Student: The target is a YdhG-like domain-containing protein from Chloroflexota, and the binder is a nanobody.

Target sequence: MAEPKTKPTDQPVAEFIDSFSDVQKRQEYWTIYRIMQEVSGAPGQMWGTSIVGFGKYAQTGSDGKTNDWPLIGFSPRKQALTLYLFVQDLPEASSLLANLGKHSVSKGCLYIKRFGDVDLPTLTDLIKVAYQNAVKNHLS

Starting design: EVQLVESGGGLVQAGESLRLSCAASGSLDNPLLVGWYRQPPGKQREGVAAIYIFGLTGYAESVKGRFAISKANAKNTVYLQMNSLRPEDTAVYYCKVLEGGQTYWGQGTQVTVSS

Folding the sequences together gives this model.
Amino acid sequence: MAEPKTKPTDQPVAEFIDSFSDVQKRQEYWTIYRIMQEVSGAPGQMWGTSIVGFGKYAQTGSDGKTNDWPLIGFSPRKQALTLYLFVQDLPEASSLLANLGKHSVSKGCLYIKRFGDVDLPTLTDLIKVAYQNAVKNHLS
Amino acid sequence: EVQLVESGGGLVQAGESLRLSCAASGSLDNPLLVGWYRQPPGKQREGVAAIYIFGLTGYAESVKGRFAISKANAKNTVYLQMNSLRPEDTAVYYCKVLEGGQTYWGQGTQVTVSS
């Protein structure tokens, strides 16, 4: 099955997060939700089938159509929690990532297996920096 | 509004322990984050330890195994137990609460660890 195009949906975020049977994982997903909500000042919204996004910006494609994208977000995946922080263009993110603990990075996404593997205060600061950068780059 | 007052700082020798307290004027029942940050001499303020919702705790790598954060909701107080102190732990320690989109900081308490 082709993956749906990433767009906002009407599915309640609580329905999505509370569908996971692992209590520790649900608590981690709600914790990251609260971090991103507090940092962004925006409620989380479902994007596609599995992304919880915070804030949005519009960009116009070459066809003249406007596509919305979240400023930051996360997606629970089988192997890891994916964080959409878009920090590859941000020099201070390298320092925060160096102090974060166990993670991997690929093309702007951050991957964490469990919160016990990371420095949560550093993660919170990284999310704040990522959001501020996204606002500067996309809403100014 | 939450007001935060830290206490328990002081001068200690390396290897000793110290317990910081942070008294809050408001409820600490369900903030997103209640924690401790520190500002070493000549450096930026950095996170040390925090309690998040659901009782999840987080620690800076440099303090794992040595520091323990806890809270007593009935006393509106957050604690930082600091064991096996090192000279690099010398800093002003600040209590922080993040709740409802608002960040509250205390005034800070000095911790100095001599060799």

How does the design sit?

Tutor: Both the structures and the binding outcomes are computational estimates, not measurements. Numbering is sequential along each chain. The nanobody lies across a mostly helical surface. In CDR1, L32 rests on target R34, I35 and E38. In CDR2, Y52 packs against target T31, I35 and L120, hydrogen bonding to T124 and the L120 backbone. Binder I53 meets target T31 and R34, F54 meets Q27 and W30, and L56 meets T31 and F115. In CDR3, the backbones of G100 and G101 hydrogen bond to target E38.

Student: What does the mutation G101I do?

Tutor: Predicted affinity falls. The glycine offers its backbone to target E38, while the isoleucine variant has no reliable pose. The turn may need glycine's conformational freedom.

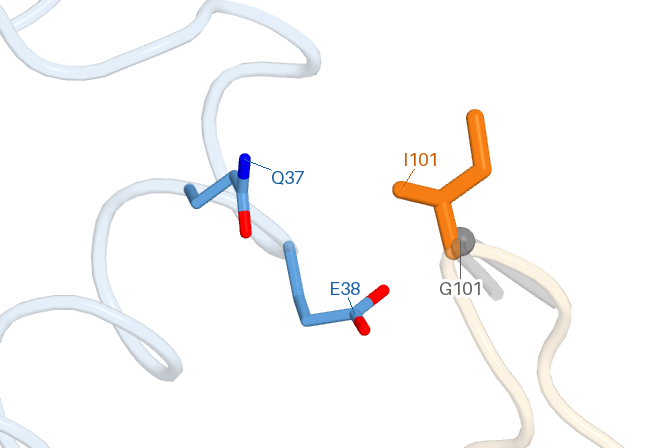
G101I laid onto the earlier pose near target Q37 and E38, with the old residue gray, the new one orange and the target blue. These views use one predicted model apiece and draw its polar contacts as dashes; the text follows the consensus of the predictions, so the two can differ.

Student: How about F54Y?

Tutor: It ranks lower. The phenylalanine lies against target Q27 and W30, and adding a hydroxyl leaves the placement uncertain. Perhaps a polar tip suits that spot poorly.

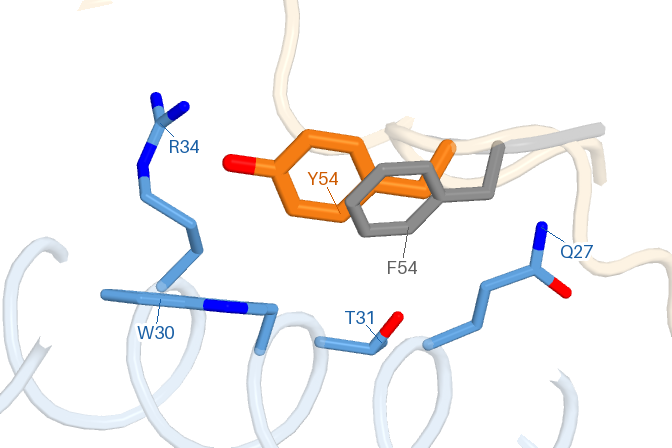
F54Y beside target Q27, W30, T31 and R34.

Student: And N30R/T57V?

Tutor: The pair is expected to hurt. Binder N30 only grazes target R34, as T57 does L120, yet the variant has no dependable pose. An arginine near R34 might be repelled, but the two effects cannot be separated.

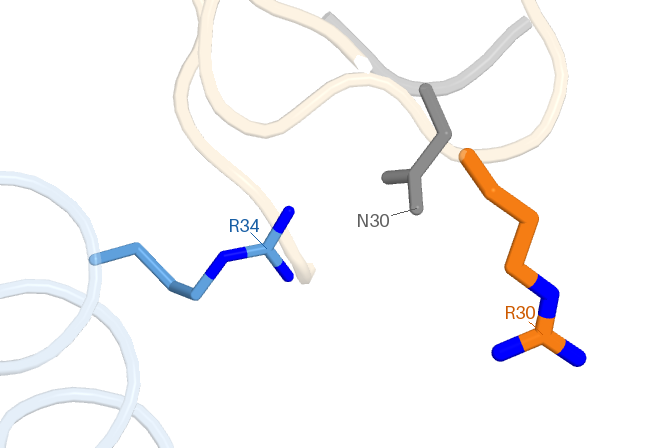
N30R beside target R34.

Student: What happens with F54L?

Tutor: It comes out behind in the prediction, with no clear placement against target Q27 and W30. Since leucine and tyrosine both lose, the site seems to prefer a flat, wholly nonpolar ring.

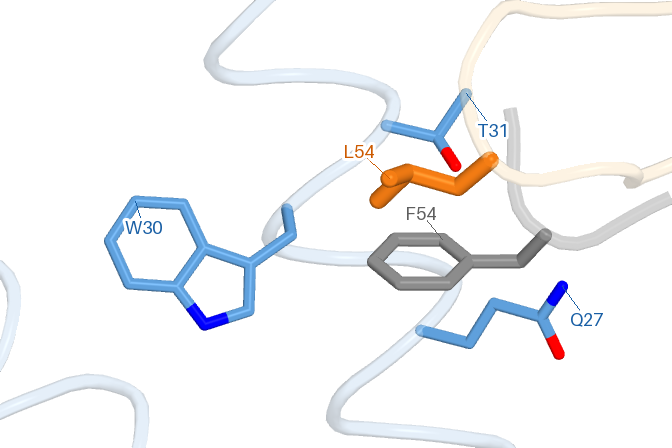
F54L near target Q27, W30 and T31.

Student: What about T57L?

Tutor: Predicted affinity falls, and the pose becomes uncertain. The threonine hardly reaches target L120, so the contacts do not explain this.

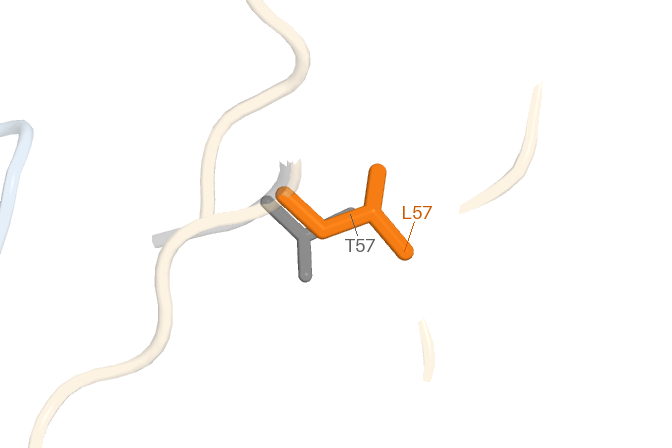
T57L, with no target residue close enough to be drawn.

Student: How does Y52F/F54N/L98F/G101V fare?

Tutor: It ranks lower and finds no convincing pose. Binder position 52 loses the hydroxyl suited to bonding with target L120 and T124, 54 loses its ring, and 101 its flexibility. L98 only brushes target E38 beforehand. No single mutation can be blamed.

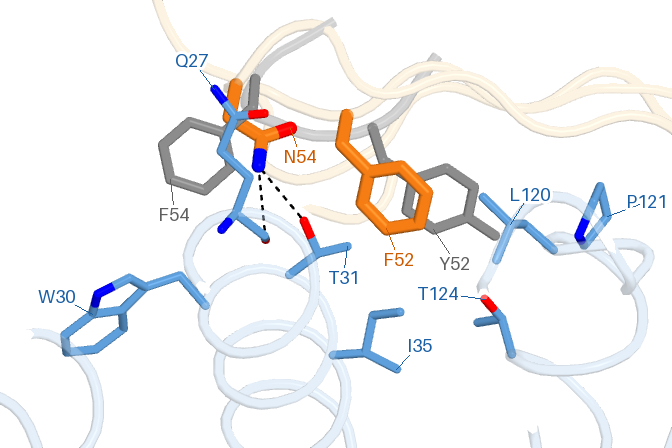
Y52F and F54N among target Q27, W30, T31, I35, L120, P121 and T124.

Student: And A50L/Y52L/G58E/Y59R?

Tutor: This step is expected to hurt, and its docking is unresolved. Binder A50, G58 and Y59 skim target P121, L120 and D119, respectively. Losing the well-connected Y52 is a plausible cause, though crowding from the larger residues could contribute.

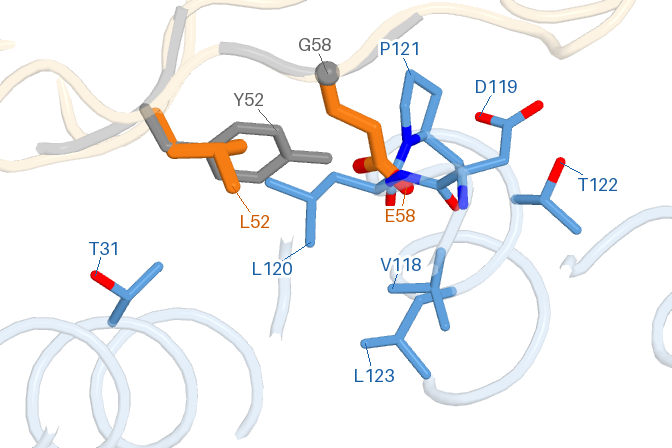
Y52L and G58E laid onto the earlier pose, near target T31 and the stretch from V118 to L123.

Student: What does Y52N do alone?

Tutor: It comes out behind in the prediction, without a trustworthy pose. Asparagine can hydrogen bond, but is probably too short to reach target T124 and too small to replace the ring against T31, I35 and L120.

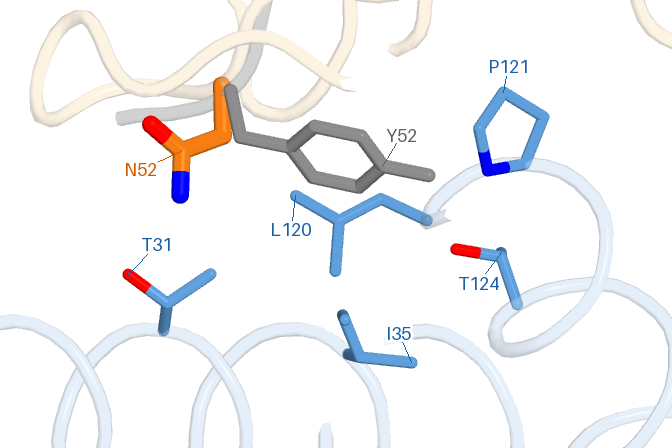
Y52N laid onto the earlier pose, with target T31, I35, L120, P121 and T124.

Student: What of N30T/I53V?

Tutor: Predicted affinity falls. Binder N30 and I53 both lie by target R34, and the variant has no settled placement. Valine trims the packing surface, but that need not be the cause, as both residues change together.

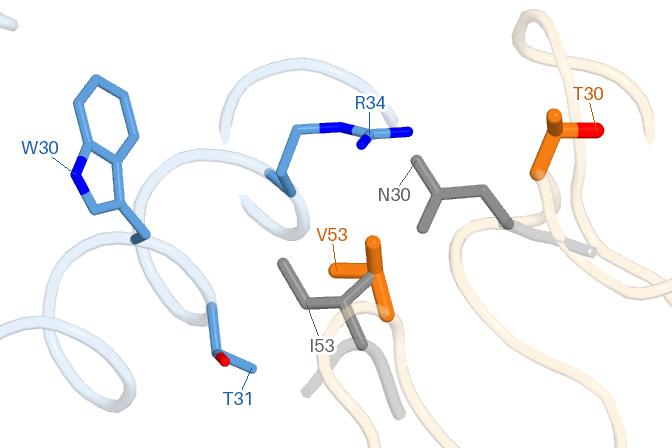
I53V and N30T near target W30, T31 and R34.

Student: And L32I/G58A/Y59W/G101L?

Tutor: That ranks lower, with an ambiguous pose. It reshapes binder L32 against target R34, I35 and E38, and alters the light contacts at 58 and 59. It also replaces G101, which could be enough, judging by G101I.

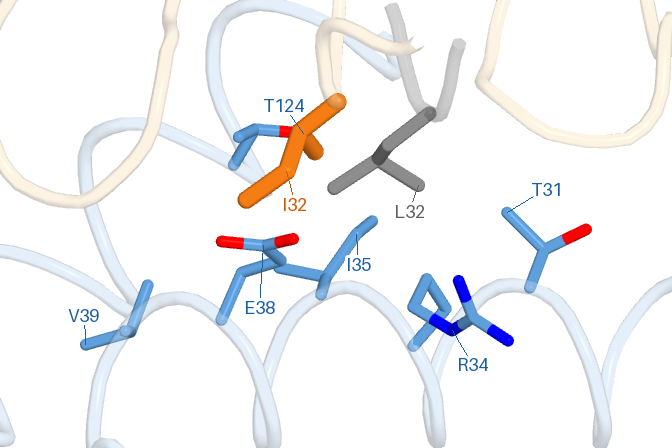
L32I among target T31, R34, I35, E38, V39 and T124.

Student: How does L32V/E99M do?

Tutor: Predicted affinity rises sharply, making this the current lead. V32 keeps leucine's contacts with target R34, I35 and E38, while M99, like the glutamate, scarcely meets E38. Elsewhere, binder Y37 now packs on target D125, and L98 on E38. A smaller residue may allow a closer fit, and removing an acid near E38 may ease repulsion, but neither mutation is tested alone.

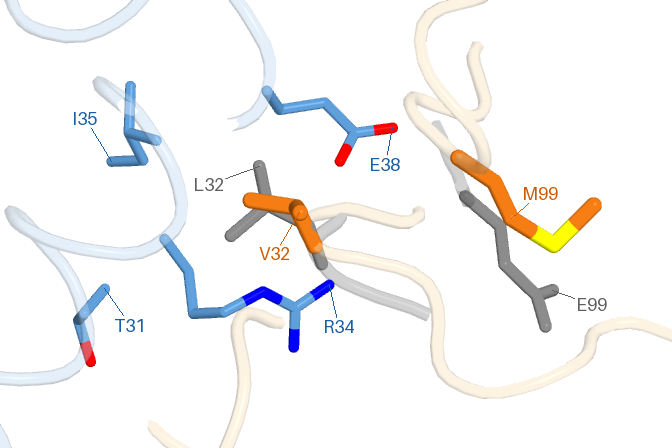
L32V and E99M with target T31, R34, I35 and E38.

Student: What does I53P do on top of that?

Tutor: It ranks far higher and is carried forward. Proline keeps the contact with target R34 and gives up T31, so added contact is not the explanation. Its ring may hold CDR2 in a suitable shape, which the earlier valine could not enforce.

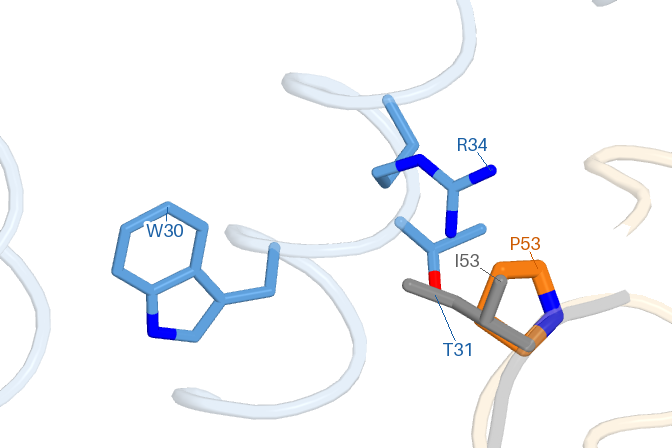
I53P beside target W30, T31 and R34.

Student: And Y52W/Y59E/L98V/G100R?

Tutor: It comes out far behind the current lead in the prediction, with no credible pose. Tryptophan lacks the hydroxyl of binder Y52, and E59 puts an acid near target D119. Binder L98 and G100, which both engage target E38, change too. Any of these could matter.

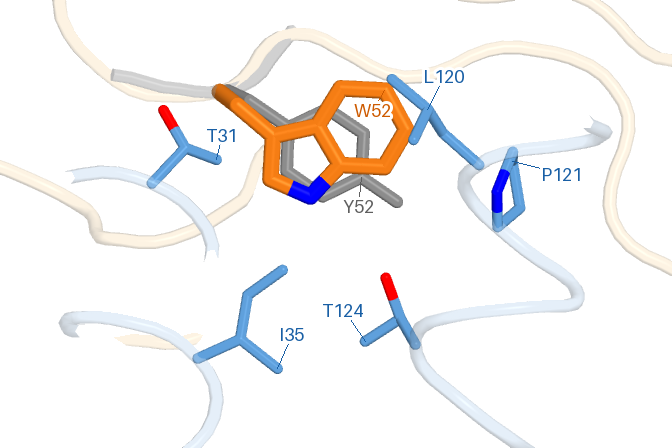
Y52W laid onto the earlier pose, among target T31, I35, L120, P121 and T124.

Student: What about G101R?

Tutor: Predicted affinity falls steeply. Arginine keeps the backbone hydrogen bond to target E38 and adds packing on G41, so the contacts do not account for the loss. Every replacement of binder G101 ranks lower, which suggests a side chain strains this turn.

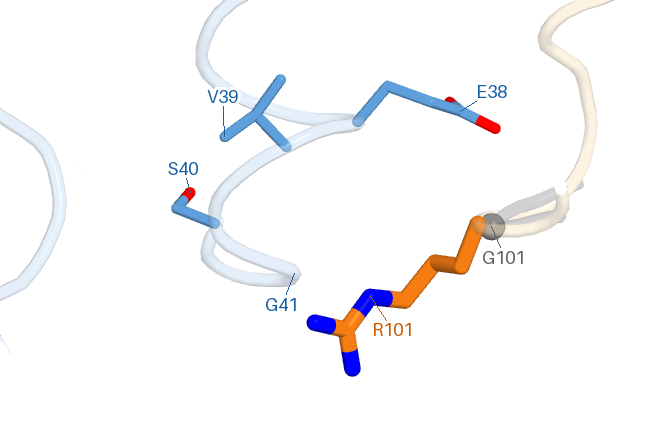
G101R near target E38, V39, S40 and G41.

Student: How does L56I/G58S/L98F/T103D fare?

Tutor: It is expected to help and becomes the current lead. Binder I56 keeps target F115 and adds Q27. Where glycine made only glancing contact, S58 packs on target L120 and hydrogen bonds to its backbone. F98 extends from target E38 to V39, T124 and K128. D103 forms a salt bridge with K128, whereas threonine had no steady partner. Binder Y52 also gains target P121.

There are costs: binder K96 now sits near the like-charged target K128, L33 loses target T124, and Y37 loses its packing and hydrogen bond with D125. The credit belongs to the set. L98F also appears in an earlier losing step, so context evidently matters.

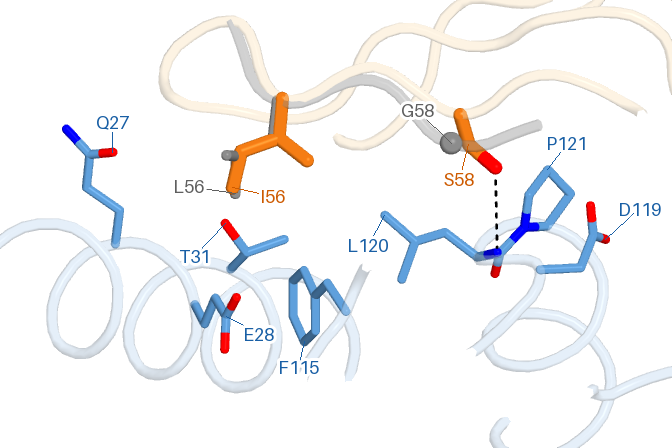
L56I and G58S with target Q27, E28, T31, F115, D119, L120 and P121.

Student: Which design is best overall?

Tutor: The one carrying L32V/I53P/L56I/G58S/L98F/E99M/T103D. It ranks far above the start and has a confident predicted interface, in which binder N30 also hydrogen bonds to target R34, and L33 rests on P121.

Final design: EVQLVESGGGLVQAGESLRLSCAASGSLDNPVLVGWYRQPPGKQREGVAAIYPFGITSYAESVKGRFAISKANAKNTVYLQMNSLRPEDTAVYYCKVFMGGQDYWGQGTQVTVSS

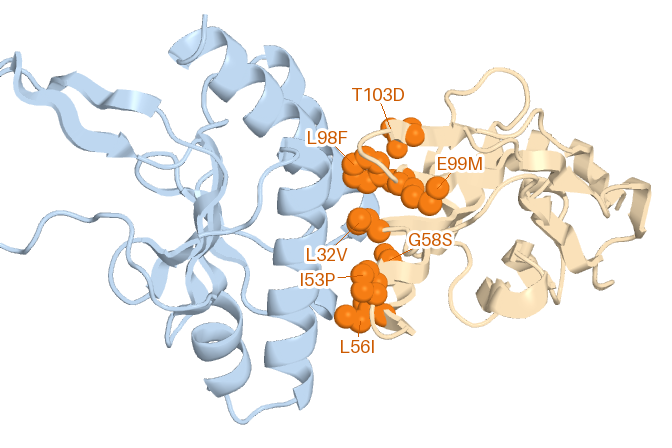
The whole final complex, with the target pale blue, the binder pale orange and the side chains that differ from the start as orange spheres.

Student: So what does this target want from a binder?

Tutor: The predictions favor nonpolar cover for its helices, anchored by hydrogen bonds. In CDR2, that means tyrosine at 52, packing on target T31, I35, L120 and P121 while bonding to L120 and T124. It also means proline at 53 against target R34, and phenylalanine at 54 against Q27 and W30. In CDR3, glycines at 100 and 101 present their backbones to target E38.

Other preferences rest only on combined mutations: a compact valine at binder 32, an uncharged residue at 99, isoleucine at 56 by target F115, serine at 58 by L120, an aromatic at 98 over V39 and T124, and an acid at 103 facing K128.

The predictions argue against replacing binder Y52 or F54, even conservatively, against leucine at 57, and against adding a side chain at 101, even one that gains contact.